The target was an OmpH family outer membrane protein from Bacteroidota.

Target sequence: MKPKILILISMFFMTAVSVQAQSKIGYINSLELLSYMPDIRRADSTLKLMADEMQKQYGFYVQEYQTKLDDYNTNVPTWSPEKKEATETDLLSMQERIANYEQSSQQKIEKKKQELYDPLVTRANEAIQAVGKEQNLICVIDASTGALIYAGEEMVNILPLVKQKLNIPQ

Starting nanobody (VHH), numbered sequentially along the chain: QVQLQESGGGLVQAGGSLRLSCAASGSIDDNIRMGWYRQAPGKQREFVAISVLGVGIYAGSVKGRFTISRDNAKNTVYLQMNSLEPEDTAVYYCNVGNFLDNYWGQGTQVTVSA

Computed backbone of the complex, before any changes:
């Protein structure tokens, strides 16, 4: 009785072990994942507002310069030497202001992009890694790179699990 | 989205001229900034010229010698460089975009010999 029961349990256990030995490869589109994260929309909105303000101020500086340059080109023959020289000095200063504003604003927006996006990329990567470990995957391939030309039935799309890990509605 | 192709660099003697071109692929609007920056060996990249809202803006070091122009139908910006000096030796980079989206070319070498 006991030896026959042990043989049946052993055979059933051996088939269960065979099924559990298969390890799989995961994949995810990381750009798609980022697009679902709530903070990405807030980051995009913050950067757009900042850039719109910078563009407005930049446009104002360019318009002031253009107006003064047009006045100079039209009226300079009628001006005293002193007014001509002062206006040319002003035009040069206005050009320098435009160039300096361009460079400083590009640096500010780039720094802000890093501040807002880097934590989100880190959270996404950590969630992908956690899901990969929990699912006992061999690796996870990022489909957004274009390296994944074909994903067969044994490949596991982990996007739904990663969204769940990040508390993102399905 | 926007890819940039620079051309026109090379070796020239002091006092000579070169014309740089930068063609942008993709859709760009007429109000987008197009410009040129340069980087000499061991130095930081510096502003050269910008074309924006129908206006050319120049660094003081190149004013009167360089002229920026653009052809919006071809999505192309040009830099005419006259009276070149050895100090103009650098890699010249095309830049197209706004504050959110900046695109940079690979650069074209300009070398001005004494």
């Amino acid at each position: 009785m006991k030896p026959k029961i042990l043989i049946l349990i052993s055979m059933f256990f051996m088939t269960a072990v065979s099924v559990q030995a298969q390890s799989k490869i995961g994949y995810i589109n990381s750009l798609e994942l980022l697009s679902y994260m709530p903070d990405i929309r807030r980051a995009d909105s913050t950067l757009k507002l900042m850039a719109d303000e910078m563009q407005k101020q930049y446009g104002f500086y360019v318009q002031e310069y253009q107006t003064k340059l047009d006045d100079y080109n039209t009226n300079v023959p009628t001006w005293s030497p002193e007014k001509k020289e002062a206006t040319e000095t002003d035009l040069l200063s206005m050009q320098e202001r435009i160039a300096n504003y361009e460079q400083s604003s590009q640096q500010k927006i780039e720094k802000k992009k890093q501040e807002l996006y880097d934590p989100l990329v880190t959270r996404a990567n950590e969630a992908i890694q956690a899901v990969g470990k929990e699912q006992n995957l061999i690796c996870v391939i990022d489909a957004s790179t274009g390296a994944l030309i074909y994903a067969g039935e044994e490949m596991v799309n982990i996007l739904p699990l990663v969204k769940q890990k990040l508390n993102i509605p399905q | 989205q926007v890819q940039l192709q620079e051309s026109g660099g090379g070796l020239v003697q002091a006092g000579g001229s070169l014309r740089l071109s930068c063609a942008a692929s993709g859709s760009i609007d007429d109000n987008i900034r197009m410009g040129w920056y340069r980087q000499a060996p061991g130095k930081q990249r510096e502003f050269v010229a910008i074309s924006v809202l129908g206006v050319g803006i120049y660094a003081g070091s190149v004013k009167g010698r360089f002229t920026i122009s653009r052809d919006n139908a071809k999505n192309t910006v040009y830099l005419q460089m006259n009276s070149l000096e050895p100090e103009d030796t650098a890699v010249y980079y095309c830049n197209v975009g706004n504050f959110l989206d900046n695109y940079w070319g690979q650069g074209t070498q300009v070398t001005v010999s004494a």

All structures and binding effects described here were computational predictions, with no experimental measurement behind them.

The first variant, G56→Q in the binder's CDR2, came out ahead of the starting design in the prediction. The glycine had only grazed target Y65 and Q95, and the glutamine did the same, so the contacts did not explain the gain. This variant became the reference, the design on which further substitutions were made and against which they were judged.

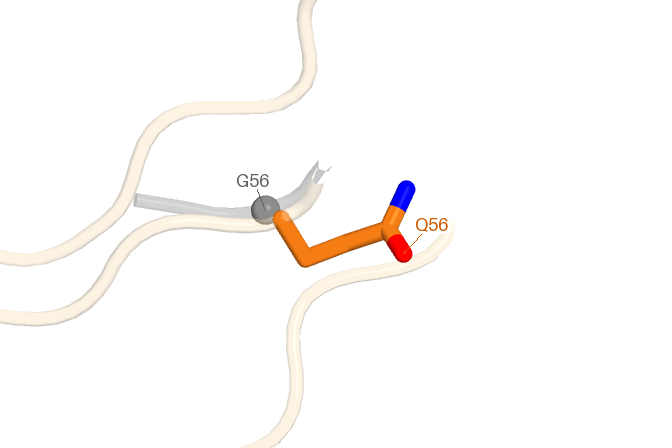
Binder G56→Q, with no target residue near enough to be drawn; close-ups show the old side chain in gray, the new one in orange and target residues in blue. Throughout, dashed lines are the polar contacts of just the one model drawn; the text follows the consensus of the predictions, so the two can differ.

With I57→V + G97→W, predicted binding was improved. In CDR2, the shorter valine kept target Q95 and exchanged I98 for Y65. In CDR3, where glycine had made no lasting contact, tryptophan lay against target Y58, E102, S105 and Q106. Binder D101 also gained a salt bridge to target K113, while binder F47 lost target A99 and binder F99 lost target E102 and S105. The broad indole plausibly covered helical surface that glycine could not, although neither substitution was tested alone. Both were carried forward.

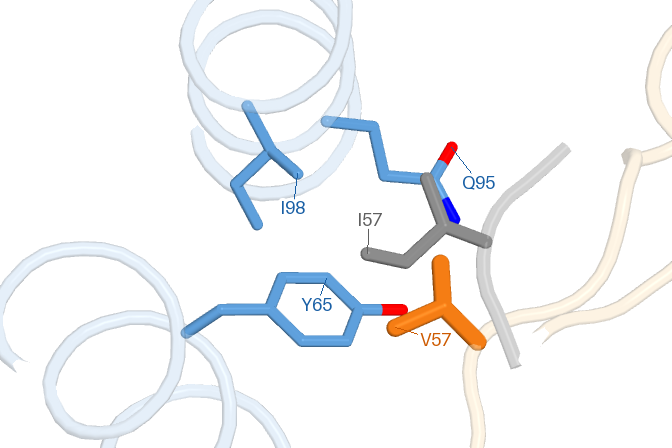
Binder I57→V beside target Y65, Q95 and I98.

G54→F + D101→T was computed to be strongly unfavorable, and the complex could not be modelled reliably. In the reference, G54 of CDR2 had lightly touched target Q66, and D101 of CDR3 had paired with target K113. A bulky ring may have disturbed the CDR2 turn, and threonine could not supply the charge for a salt bridge, but the two effects could not be separated. Neither substitution was kept.

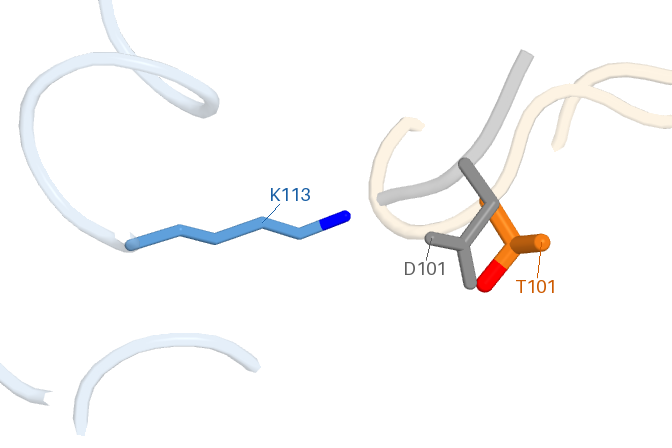
Binder D101→T with target K113.

F99→D in CDR3 fell far behind the reference in the prediction, with no dependable binding arrangement. The phenylalanine had rested among target A51, M54, Q55 and Y58. That largely nonpolar patch suited an aromatic ring, whereas a small carboxylate would probably cover less of it and be costly to remove from water. F99 stayed.

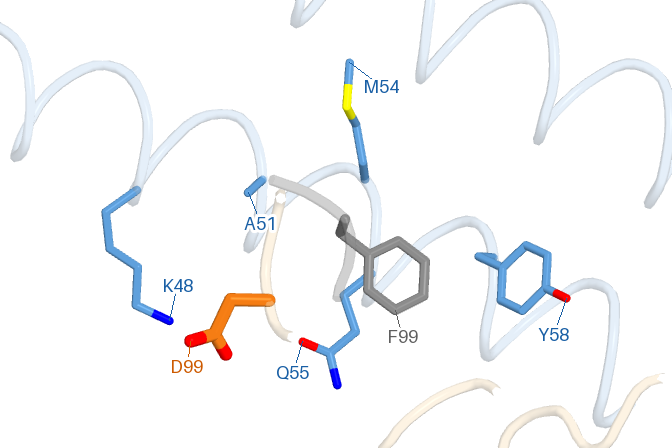
Binder F99→D, laid onto the reference pose, with target K48, A51, M54, Q55 and Y58.

Predicted binding was reduced by Y58→W in the binder's CDR2. The tyrosine had formed a backbone hydrogen bond to target Q95, which the tryptophan only brushed. Since the bond involved the main chain, the larger ring may have acted indirectly by shifting the local geometry. The tyrosine was retained.

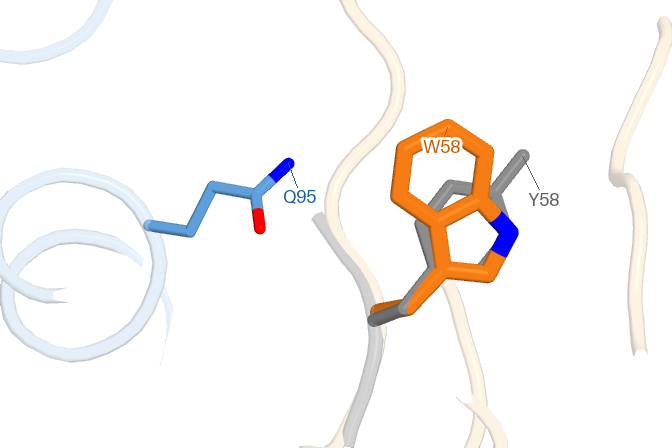
Binder Y58→W beside target Q95, with the old binder laid onto the new pose.

For L100→P in CDR3, predicted binding was sharply reduced, and no trustworthy pose emerged. The leucine had sat against target L47 and K113 and made a backbone hydrogen bond to K113. Proline lacks an amide hydrogen, restricts the backbone and has less reach, so it could have upset both the loop's shape and its nonpolar contact. The reference stood.

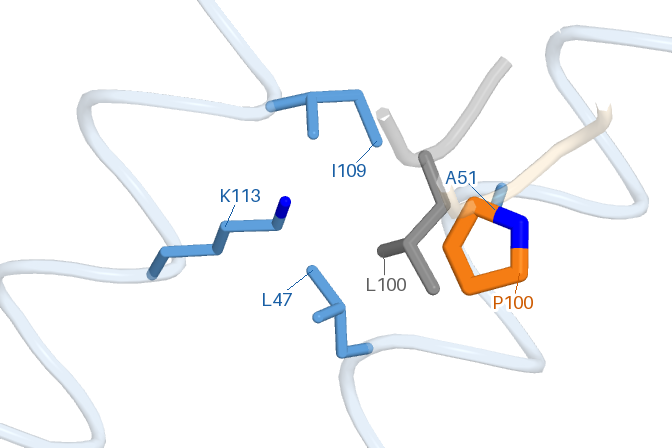
Binder L100→P with target L47, A51, I109 and K113.

L100→F, at the same position, also came out far behind in the prediction. Yet phenylalanine preserved the contacts with target L47 and K113, including the backbone hydrogen bond, and binder Y37 gained a hydrogen bond to target E102. The contacts therefore did not account for the loss. Taken with the proline result, it suggested a need for leucine's particular size and shape, beyond hydrophobicity alone. L100 remained.

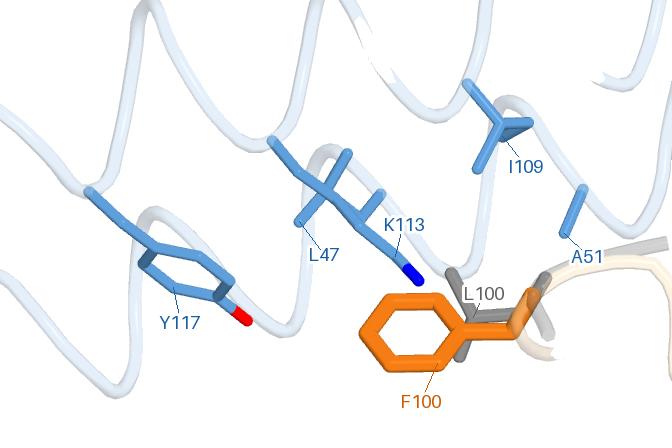
Binder L100→F with target L47, A51, I109, K113 and Y117.

I50→T in CDR2 was computed to be favorable. Both side chains made only marginal contact with target Y58 and E102, and the differences appeared elsewhere. In the binder's framework, Y37 gained a hydrogen bond to target E102 and contact with Q103, and F47 regained target A99, while binder W97 lost target Y58. A smaller, more polar residue near the glutamate may have let the framework settle closer to the helix. This variant became the reference.

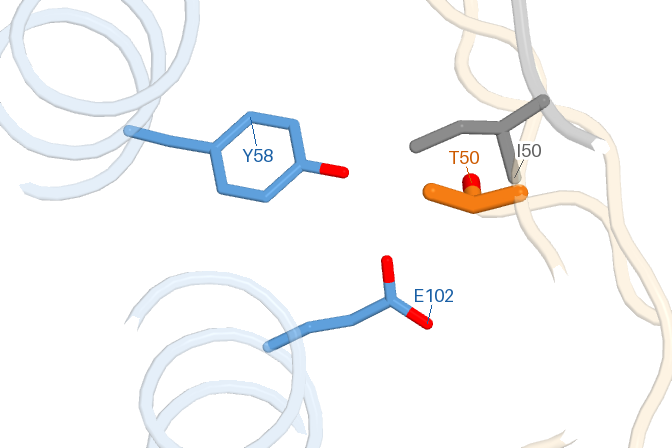
Binder I50→T near target Y58 and E102.

The variant N95→Q, at the base of the binder's CDR3, came out behind in the prediction. The asparagine had been hydrogen-bonded to target Q106, whereas the glutamine merely skimmed E102 and Q106. Binder N102 lost its own hydrogen bond to Q106 as well. With the amide chemistry unchanged, the extra methylene probably put the group out of register with its partner. N95 was kept.

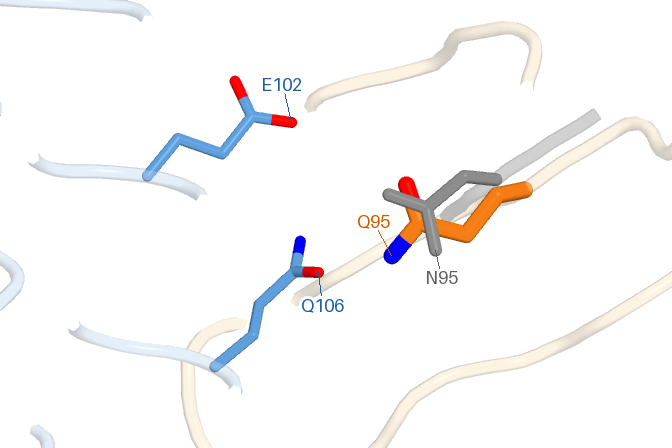
Binder N95→Q with target E102 and Q106.

V52→L in CDR2 greatly reduced predicted binding. Valine had fitted against both target Y58 and V62, but leucine held only Y58. The framework contacts of binder Y37 with target E102 and Q103, and of binder F47 with target A99, disappeared too. The longer side chain may have acted as a wedge, tilting the binder away from the helix. The valine stayed.

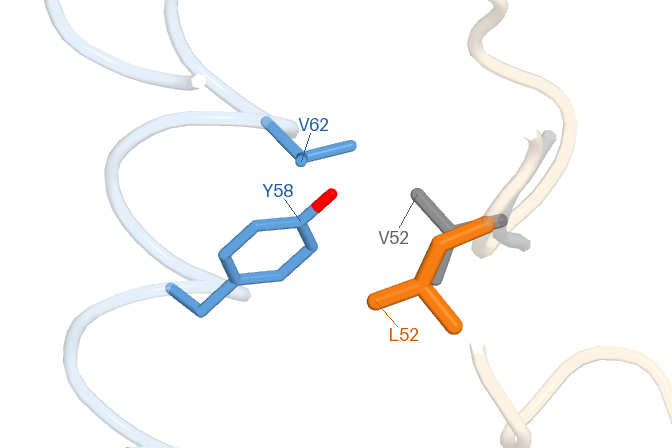
Binder V52→L with target Y58 and V62.

Predicted binding was essentially unchanged by D101→N in CDR3. The salt bridge to target K113 gave way to a hydrogen bond with the same lysine, suggesting that a neutral polar partner was sufficient. Loss of charge alone thus seemed an unlikely cause of the G54→F + D101→T result, although threonine itself was never tested separately. The reference kept its aspartate.

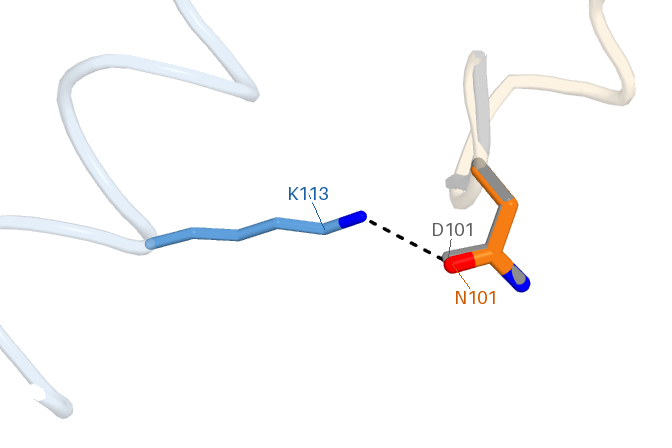
Binder D101→N with target K113.

W97→T + F99→A was computed to be highly unfavorable and left the binder's placement uncertain. These CDR3 rings had covered neighboring stretches of the target, W97 over E102, S105 and Q106, and F99 over A51, M54, Q55 and Y58. Two small side chains presumably left much of that surface uncovered, though the share due to each was unknown. Both aromatics were retained.

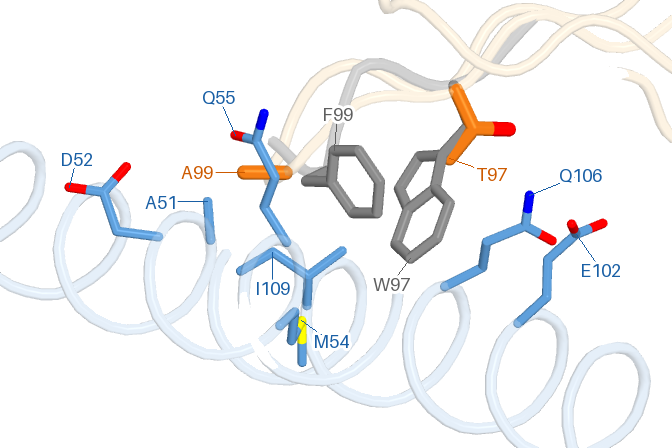
Binder W97→T + F99→A, laid onto the reference pose, with target A51, D52, M54, Q55, E102, Q106 and I109.

R33→T + N102→S came out ahead in the prediction. In CDR1, the arginine had lain against target E102 and formed a salt bridge with it, while the threonine contacted target Y58 instead. In CDR3, serine kept the hydrogen bond to target Q106 but gave up the asparagine's packing there. Binder T50 now both touched and hydrogen-bonded to target E102. Removing the long arginine may have opened the glutamate to that hydroxyl, but the gain could be credited only to the pair, which was carried forward.

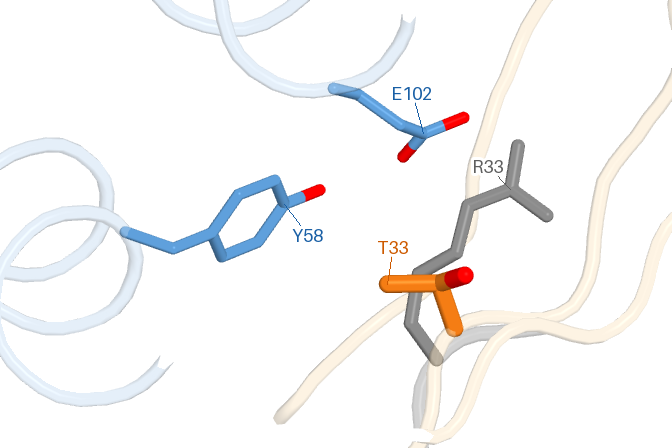
Binder R33→T with target Y58 and E102.

N31→Q + L53→R left predicted binding about where it was. At position 31 in CDR1, either amide only just reached target Q55. At position 53 in CDR2, a faint leucine contact with target V62 became equally faint arginine contacts with G59 and Q66. Both positions appeared peripheral, which could explain why added length and charge mattered so little. The reference did not change.

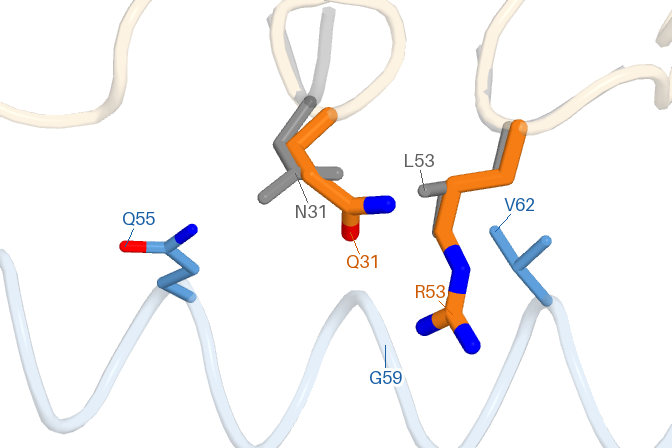
Binder N31→Q + L53→R with target Q55, G59 and V62.

W97→R in CDR3 fell well behind in the prediction, a large loss that left no credible model of the complex. The tryptophan had spread across target E102, S105 and Q106. Arginine might in principle have paired with the glutamate, but the result suggested that a broad, rigid ring served this surface better than a flexible positive side chain. W97 was kept.

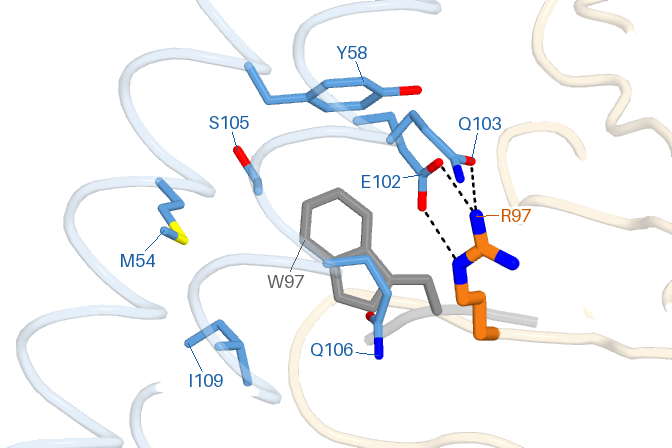
Binder W97→R with target M54, Y58, E102, Q103, S105, Q106 and I109.

The best design overall carried R33→T + I50→T + G56→Q + I57→V + G97→W + N102→S. It came out far ahead of the starting nanobody in the prediction, and its interface was modelled with confidence.

Final sequence: QVQLQESGGGLVQAGGSLRLSCAASGSIDDNITMGWYRQAPGKQREFVATSVLGVQVYAGSVKGRFTISRDNAKNTVYLQMNSLEPEDTAVYYCNVWNFLDSYWGQGTQVTVSA

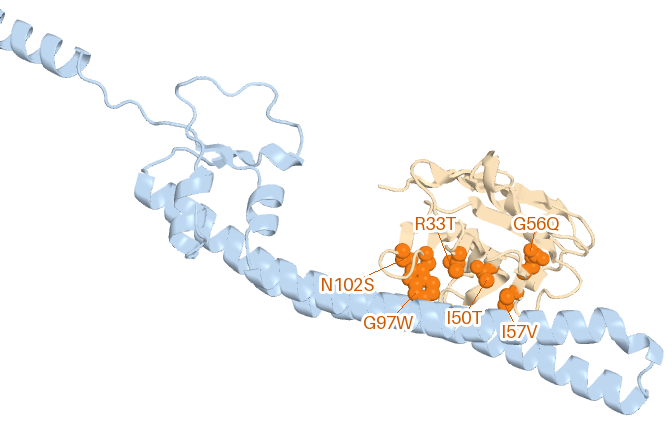
The whole final complex, with the target in pale blue, the binder in pale orange and side chains that differ from the start as orange spheres.

On this helical site, the predictions favored a CDR3 with large, well-fitted hydrophobic side chains: W97 over target E102, S105 and Q106, F99 over target A51, M54, Q55 and Y58, and L100 beside target L47 and A51, with a backbone hydrogen bond to K113. Short polar residues completed the loop, with binder N95 and S102 bonding to target Q106, and either aspartate or asparagine at 101 meeting target K113.

Elsewhere, the predictions favored compact residues near the helices. Binder V52, V55 and V57 together covered target Y58, V62, Y65, Q66, Q95 and I98, while binder Y58 held a backbone hydrogen bond to target Q95. Binder T33 met target Y58, and the hydroxyls of binder T50 and Y37 served target E102 without the original salt bridge. Framework F47 lay along target A99, E102 and Q103, and framework K63 reached target L92. Q56 was preferred to glycine for no evident structural reason.

The predictions disfavored charged replacements for the rings at binder positions 97 and 99, shrinking both rings together, proline or phenylalanine at 100, and the combination G54→F + D101→T. They also disfavored enlarging residues that already fitted, as in V52→L, Y58→W and N95→Q, even though each preserved the general chemistry of the side chain.